The target was a putative transcriptional regulator from Hyphomicrobiales.

Target sequence: MSRLRQILGRNLRLARNRLKLSQEVLAGESGVDRTYVSGIERGLRNPSVDLIEKLAGALGVTAADLITDPAPESLRRKPDEDAEAEASG

Starting nanobody binder, numbered sequentially along its chain: ELQLVESGGGLVQAGGSLTVSCAASGRTSSIKVMGWSRQAPGKERELVAVIFKSGGIHYADTVKGRFTISRDNAKNTLYLQMNSLKPEDTAMYYCAALVPDNYIKVYWGQGTQVTVSG

Predicted complex (target, then binder):
């Protein structure tokens, strides 16, 4: 029942990994304990909205950005009709 | 829609200095975090330095004290001043930028080569 926790954890991990940041660096910049950052990324924590804003602030985004589930691995899909070639076997 | 173009790489002697630049164009007002990573031949891309929107800065231990990251928001340009260069700093240097766009995106440039000769 923690769909938002899973979205938050995924978005945070993707942003962090795409920037090549360790959890420790993100924790330091956001003022959040590293172990708590790890728990958030694994969907094991229920952070307050204030804490989500601290994480978002470190990345310069909004809390909404961190909890948005873009429909969208599939947004690329439609020019991805070229990618349907991979499904034709 | 954000484009990042690195420049300023080249050949430099060990102990020397070099500054690389990353010019951003397009949705530059949306950029929130910027940084430099590098990839040496046969190795994985690794973080070199990052500057957060707050102005907070982090350096990889291997470059701390020798490299300085800075950002000129008026010019939409990120810089990396590299001093006391060593042969092990030889790599392709890539600029990255984080942009929110319904979800969080990270853009990369194509890189600029830095080669440090002993």
């Amino acid at each position: 029942m923690s769909r938002l926790r899973q979205i938050l954890g995924r978005n945070l991990r993707l942003a962090r990994n795409r920037l090549k940041l360790s959890q420790e660096v993100l924790a330091g910049e956001s003022g959040v304990d590293r172990t708590y950052v790890s728990g958030i990324e694994r969907g094991l924590r229920n952070p307050s909205v204030d804490l989500i804003e601290k994480l978002a602030g470190a990345l310069g985004v909004t809390a909404a950005d961190l909890i948005t589930d873009p429909a969208p691995e599939s947004l690329r899909r439609k020019p991805d009709e070229d990618a349907e070639a991979e499904a034709s076997g | 829609e954000l484009q990042l173009v690195e420049s300023g790489g080249g050949l430099v002697q060990a102990g020397g200095s070099l500054t690389v630049s990353c010019a951003a164009s397009g949705r530059t007002s949306s950029i929130k975090v910027m940084g430099w990573s590098r990839q040496a031949p046969g190795k994985e891309r690794e973080l070199v330095a990052v500057i957060f929107k707050s102005g907070g800065i982090h350096y990889a231990d291997t470059v701390k004290g020798r490299f300085t990251i800075s950002r000129d928001n008026a010019k939409n340009t990120l810089y990396l001043q590299m001093n006391s260069l060593k042969p092990e700093d030889t790599a392709m240097y890539y600029c990255a930028a984080l942009v929110p766009d319904n979800y969080i995106k990270v853009y990369w440039g194509q890189g600029t080569q830095v080669t440090v000769s002993g």

All structures and effects on binding described here were computed predictions, and none was measured.

## Variant 1: p.Ala96Lys and p.Leu98Ile

When p.Ala96Lys and p.Leu98Ile were introduced into CDR3 of the starting design, the first parent, predicted binding declined sharply. Ala96 had grazed target Leu19, while Leu98 had rested against target Leu19 and Leu59. The variant could not be placed reliably on the target. A charge beside these leucines may have been costly, but the replacements were not tested separately.

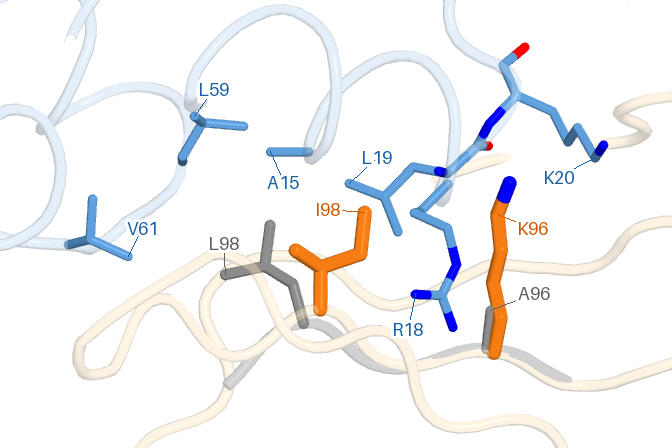
Replacements p.Ala96Lys and p.Leu98Ile on the parent's pose near target Leu19 and Leu59, with old side chains gray, new ones orange and target residues blue. Dashes in these pictures mark polar contacts in a single prediction; the text goes by what most predictions agree on, which may be fewer bonds.

## Variant 2: p.Phe52Trp

Modelled binding after p.Phe52Trp deteriorated greatly. In CDR2, Phe52 had lain against target Leu21, Val25 and Glu29. Tryptophan gave no dependable complex, suggesting that its larger ring fitted this surface poorly.

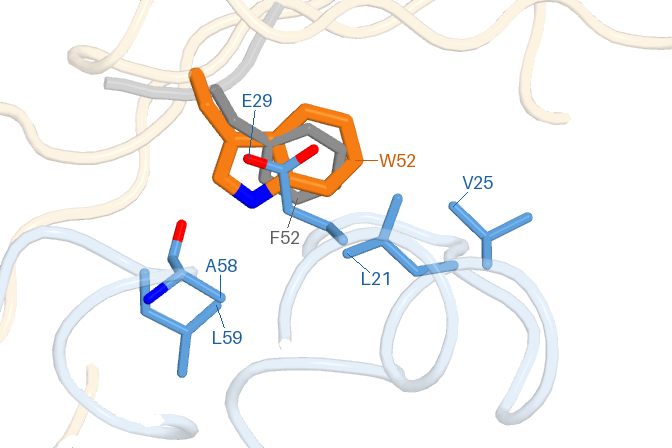
Replacement p.Phe52Trp on the parent's pose, near target Leu21, Val25 and Glu29.

## Variant 3: p.Phe52His and p.Asn102Trp

With p.Phe52His and p.Asn102Trp, binding was expected to be far poorer. Histidine put a smaller, more polar ring at the largely hydrophobic Phe52 contact, while tryptophan enlarged a CDR3 residue that had only brushed target Thr68. The binder's position became uncertain, and either change could have been responsible.

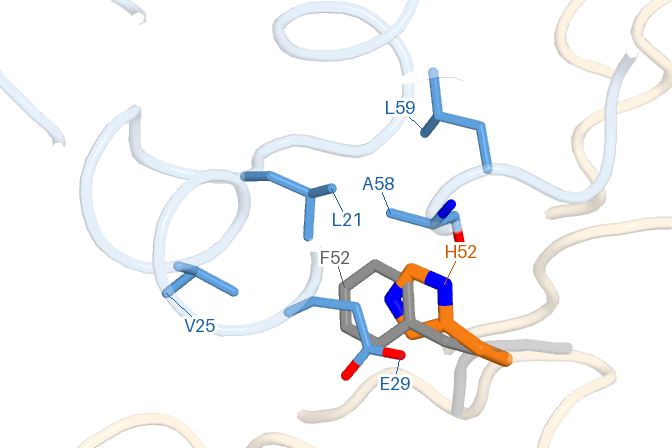
Replacement p.Phe52His on the parent's pose, near target Leu21, Val25 and Glu29.

## Variant 4: p.Val50Tyr

Computed affinity following p.Val50Tyr turned out much lower. Val50 in CDR2 had made a compact hydrophobic contact with target Leu21. No credible arrangement emerged with tyrosine, perhaps because its ring lacked room.

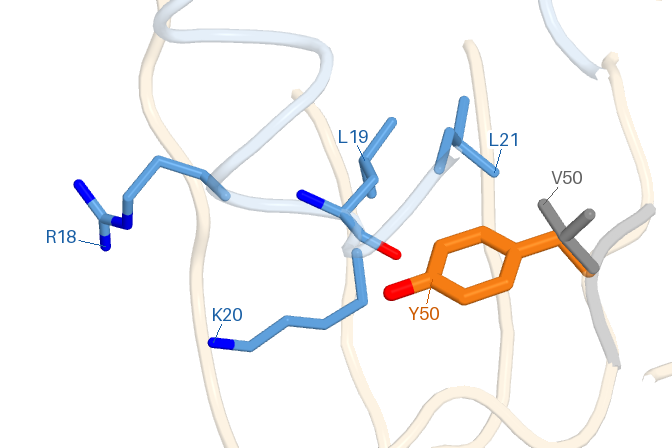
Replacement p.Val50Tyr on the parent's pose, near target Leu19, Lys20 and Leu21.

## Variant 5: p.Lys53Gly

The p.Lys53Gly variant was predicted to bind far better, and it became the parent. Lys53 in CDR2 had leaned on target Gly60, whereas Gly53 formed a backbone-to-backbone hydrogen bond with target Ala58. Its neighbours also gained: Phe52 reached target Ala58, and the Ser54 backbone hydrogen-bonded to those of target Gly57 and Ala58. Glycine, flexible and without a side chain, probably let the loop settle against the target's main chain.

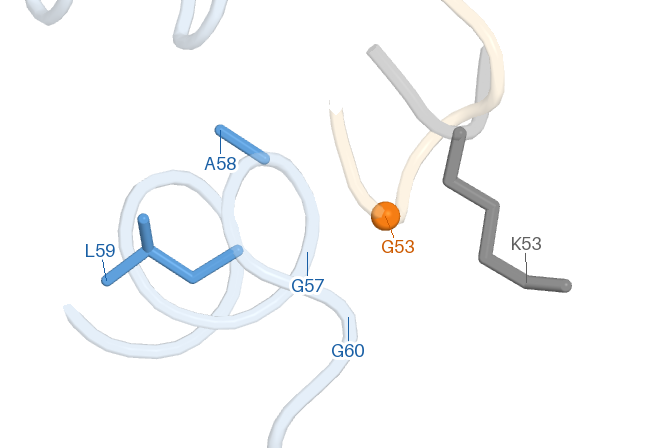
Replacement p.Lys53Gly beside target Gly57, Ala58, Leu59 and Gly60.

## Variant 6: p.Ala96His

When p.Ala96His was introduced into the new parent, predicted binding fell steeply. Alanine's glancing contact with target Leu19 gave way to an unresolved binding mode. Such a light contact did not necessarily mean that there was space for a ring.

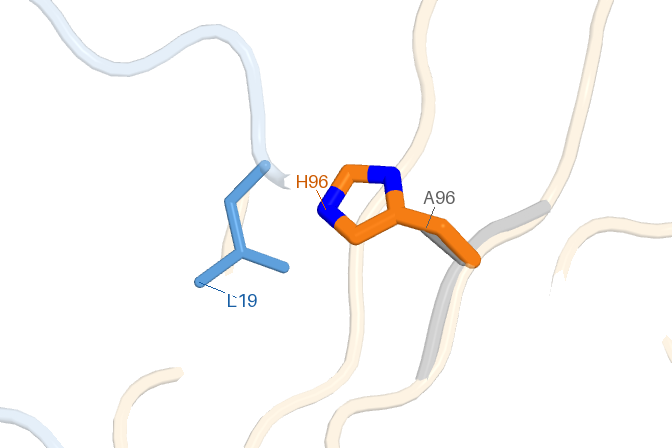
Replacement p.Ala96His on the parent's pose, near target Leu19.

## Variant 7: p.Ser54Arg

Modelled binding after p.Ser54Arg remained comparable, and the parent was retained. Ser54 had hydrogen-bonded to target Glu29 and, through its backbone, to target Gly57 and Ala58. Arginine instead bonded to the Glu29 backbone and lay against Gly57, while binder Phe52 lost its contact with Ala58. The new interactions apparently offset those lost.

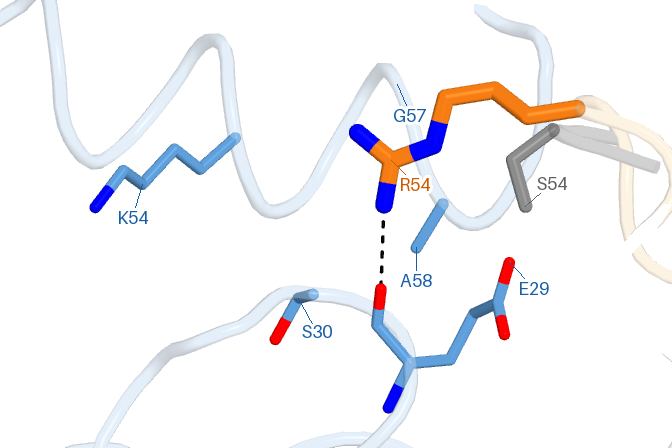
Replacement p.Ser54Arg beside target Glu29, Gly57 and Ala58.

## Variant 8: p.Ser54Asp

With p.Ser54Asp, binding was expected to be much poorer. Aspartate kept the backbone bond to target Gly57 but lost the hydrogen bonds to target Ala58 and Glu29. Its negative charge sat close to that of Glu29, making repulsion a likely cause. Elsewhere, binder Ile104 lost contact with target Val61.

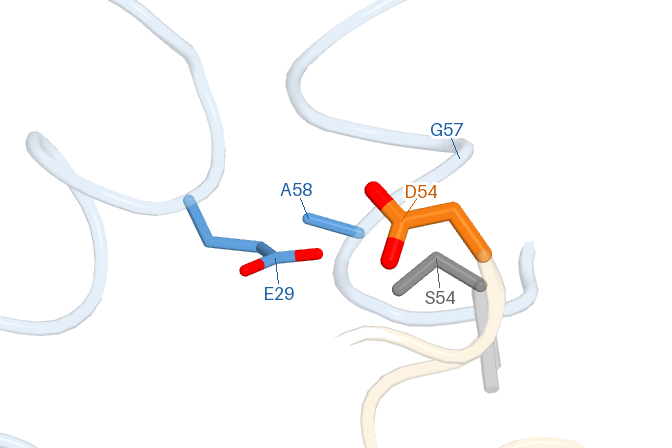
Replacement p.Ser54Asp beside target Glu29, Gly57 and Ala58.

## Variant 9: p.Val33Tyr

Computed affinity following p.Val33Tyr proved far lower. Val33 in CDR1 had nestled against target Leu19 and Leu59, the same pair touched by binder Leu98. Tyrosine left the complex poorly defined, plausibly by crowding this hydrophobic cluster.

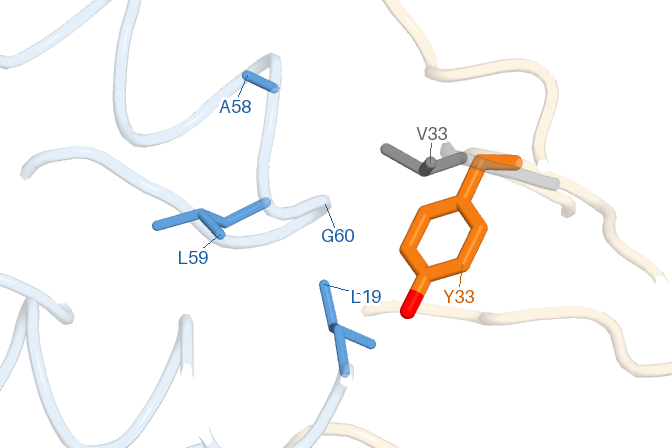
Replacement p.Val33Tyr beside target Leu19 and Leu59.

## Variant 10: p.Ser54Ile and p.Tyr103Phe

For p.Ser54Ile with p.Tyr103Phe, the prediction was much weaker binding. Isoleucine lacked the hydroxyl that suited serine to target Glu29, and phenylalanine removed the hydroxyl from a CDR3 ring that had rested on target Pro70. Without a trustworthy placement, the contacts could not show which mattered.

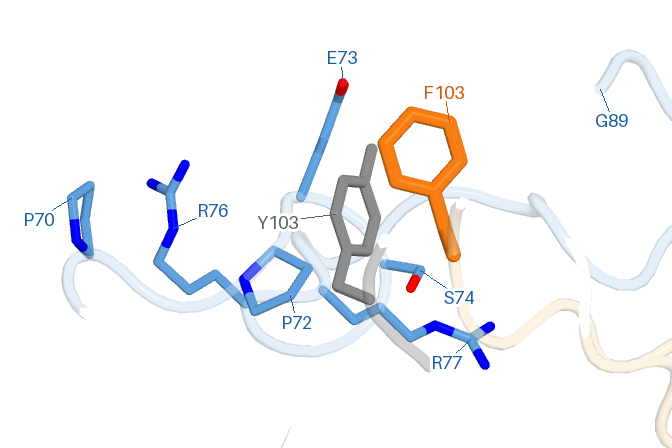
Replacement p.Tyr103Phe with target Pro70, Pro72 and Glu73.

## Variant 11: p.Phe52Tyr

When p.Phe52Tyr was introduced, predicted binding dropped sharply. Phe52 had touched target Leu21, Val25, Glu29 and Ala58, yet adding only a hydroxyl left no reliable fit. This surface seemed to tolerate little extra size or polarity.

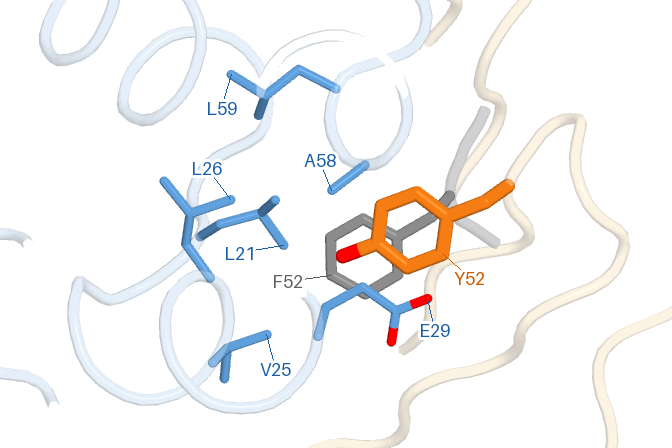
Replacement p.Phe52Tyr beside target Leu21, Val25, Glu29 and Ala58.

## Variant 12: p.Ala96Leu

Modelled binding after p.Ala96Leu deteriorated severely. Although leucine was chemically suited to target Leu19, which alanine had only skimmed, no convincing complex resulted. Taken with histidine and the lysine-containing variant, this pointed to size as the likely limit.

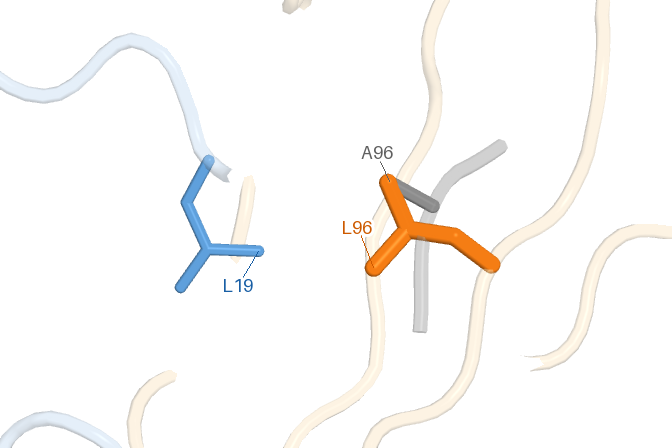
Replacement p.Ala96Leu beside target Leu19.

## Variant 13: p.Phe52Lys and p.Asn102Tyr

With p.Phe52Lys and p.Asn102Tyr, binding was expected to be far weaker. Lysine might have paired with target Glu29, but it removed the ring that had covered target Leu21 and Val25. Tyrosine added bulk near target Thr68. The binding mode was uncertain, and although losing Phe52 was a plausible cause, its effect was not isolated.

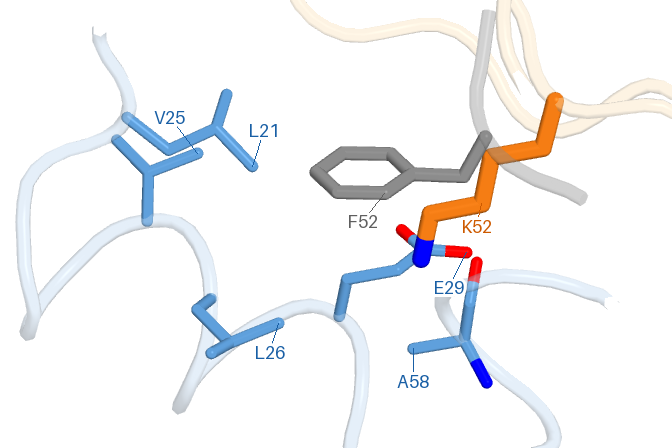
Replacement p.Phe52Lys on the parent's pose, near target Leu21, Val25 and Glu29.

## Variant 14: p.Lys32Arg

Computed affinity following p.Lys32Arg turned out higher, and this variant became the parent. In CDR1, arginine preserved lysine's contact with target Gly60 and added a hydrogen bond to that residue's backbone. Since the charge was unchanged, the gain probably reflected the reach and bonding geometry of the guanidinium group.

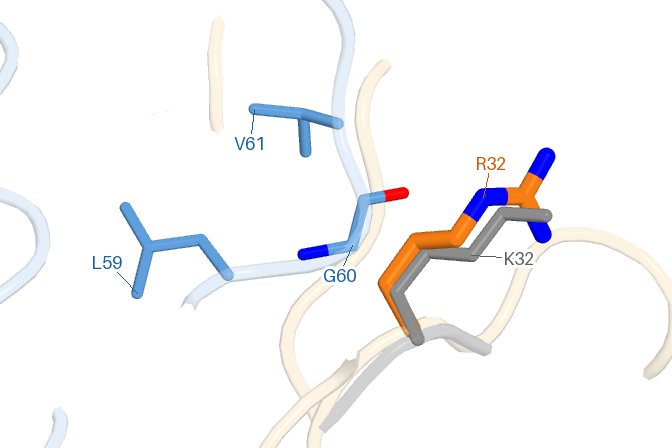
Replacement p.Lys32Arg beside target Leu59, Gly60 and Val61.

## Variant 15: p.Val50Leu and p.Ser54Thr

The variant combining p.Val50Leu and p.Ser54Thr was predicted to bind worse and was set aside. Leu50 touched target Leu19 as well as Leu21. Thr54 kept the hydrogen bond to target Glu29 but lost the backbone bonds to target Gly57 and Ala58, and the backbone of binder Gly56 no longer bonded to Glu29. Either larger side chain could have shifted CDR2, at a cost that the added packing did not repay.

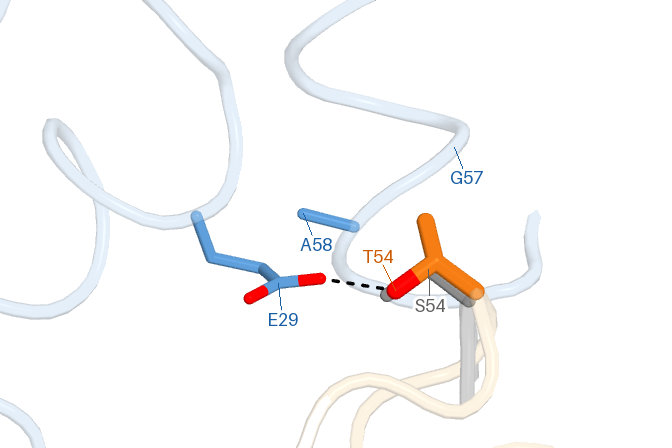
Replacement p.Ser54Thr beside target Glu29, Gly57 and Ala58.

## Variant 16: p.Pro100Met and p.Asn102Gly

When p.Pro100Met and p.Asn102Gly were introduced into CDR3, predicted binding improved, and both were kept. Met100 retained proline's contact with target Val61 and extended to target Asp65. Asn102 had grazed target Thr68 and Pro70, whereas Gly102 brushed only Thr68. Binder Leu98 took over from Ile104 against target Ala15, and binder Arg32 lost its hydrogen bond to target Gly60. Methionine's reach or a more flexible loop may have helped, but neither replacement could be credited alone.

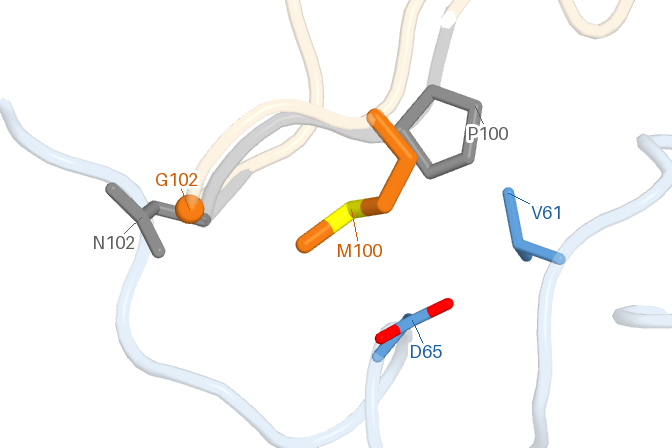
Replacements p.Pro100Met and p.Asn102Gly with target Val61 and Asp65.

## The resulting design

The best design carried p.Lys32Arg, p.Lys53Gly, p.Pro100Met and p.Asn102Gly. It had a confidently modelled interface and was predicted to bind far better than the start.

Final sequence: ELQLVESGGGLVQAGGSLTVSCAASGRTSSIRVMGWSRQAPGKERELVAVIFGSGGIHYADTVKGRFTISRDNAKNTLYLQMNSLKPEDTAMYYCAALVMDGYIKVYWGQGTQVTVSG

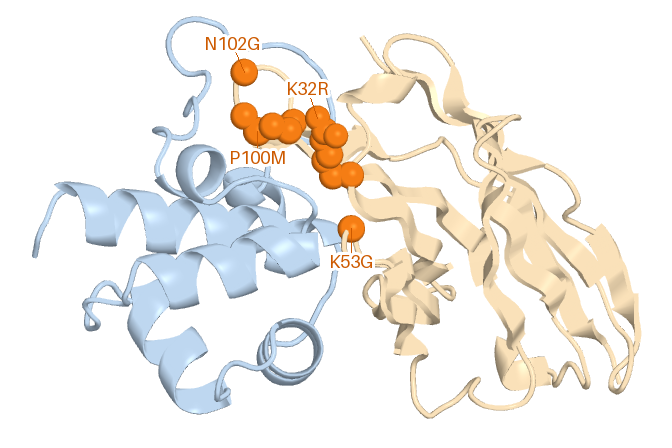
The whole final complex, with the target pale blue, the binder pale orange and side chains differing from the start as orange spheres.

The predictions favored a close hydrophobic fit over target Leu19, Leu21, Val25 and Leu59, supplied by aliphatic Val33, Val50 and Leu98 and aromatic Phe52 of the binder, with a small Ala96 alongside. Binder Gly53 and Ser54 paired with the target's backbone at Gly57 and Ala58. Around target Gly60 and Val61, the preferred binder residues were Arg32 and Met100, the latter tested only with Gly102. Framework Arg45, Leu47 and Trp108 contacted target Lys20 but were never varied.

The changes to avoid, by the same predictions, were large rings at binder positions 33 and 50, added bulk at 96, departures from phenylalanine at 52, and a negative charge at 54 facing target Glu29.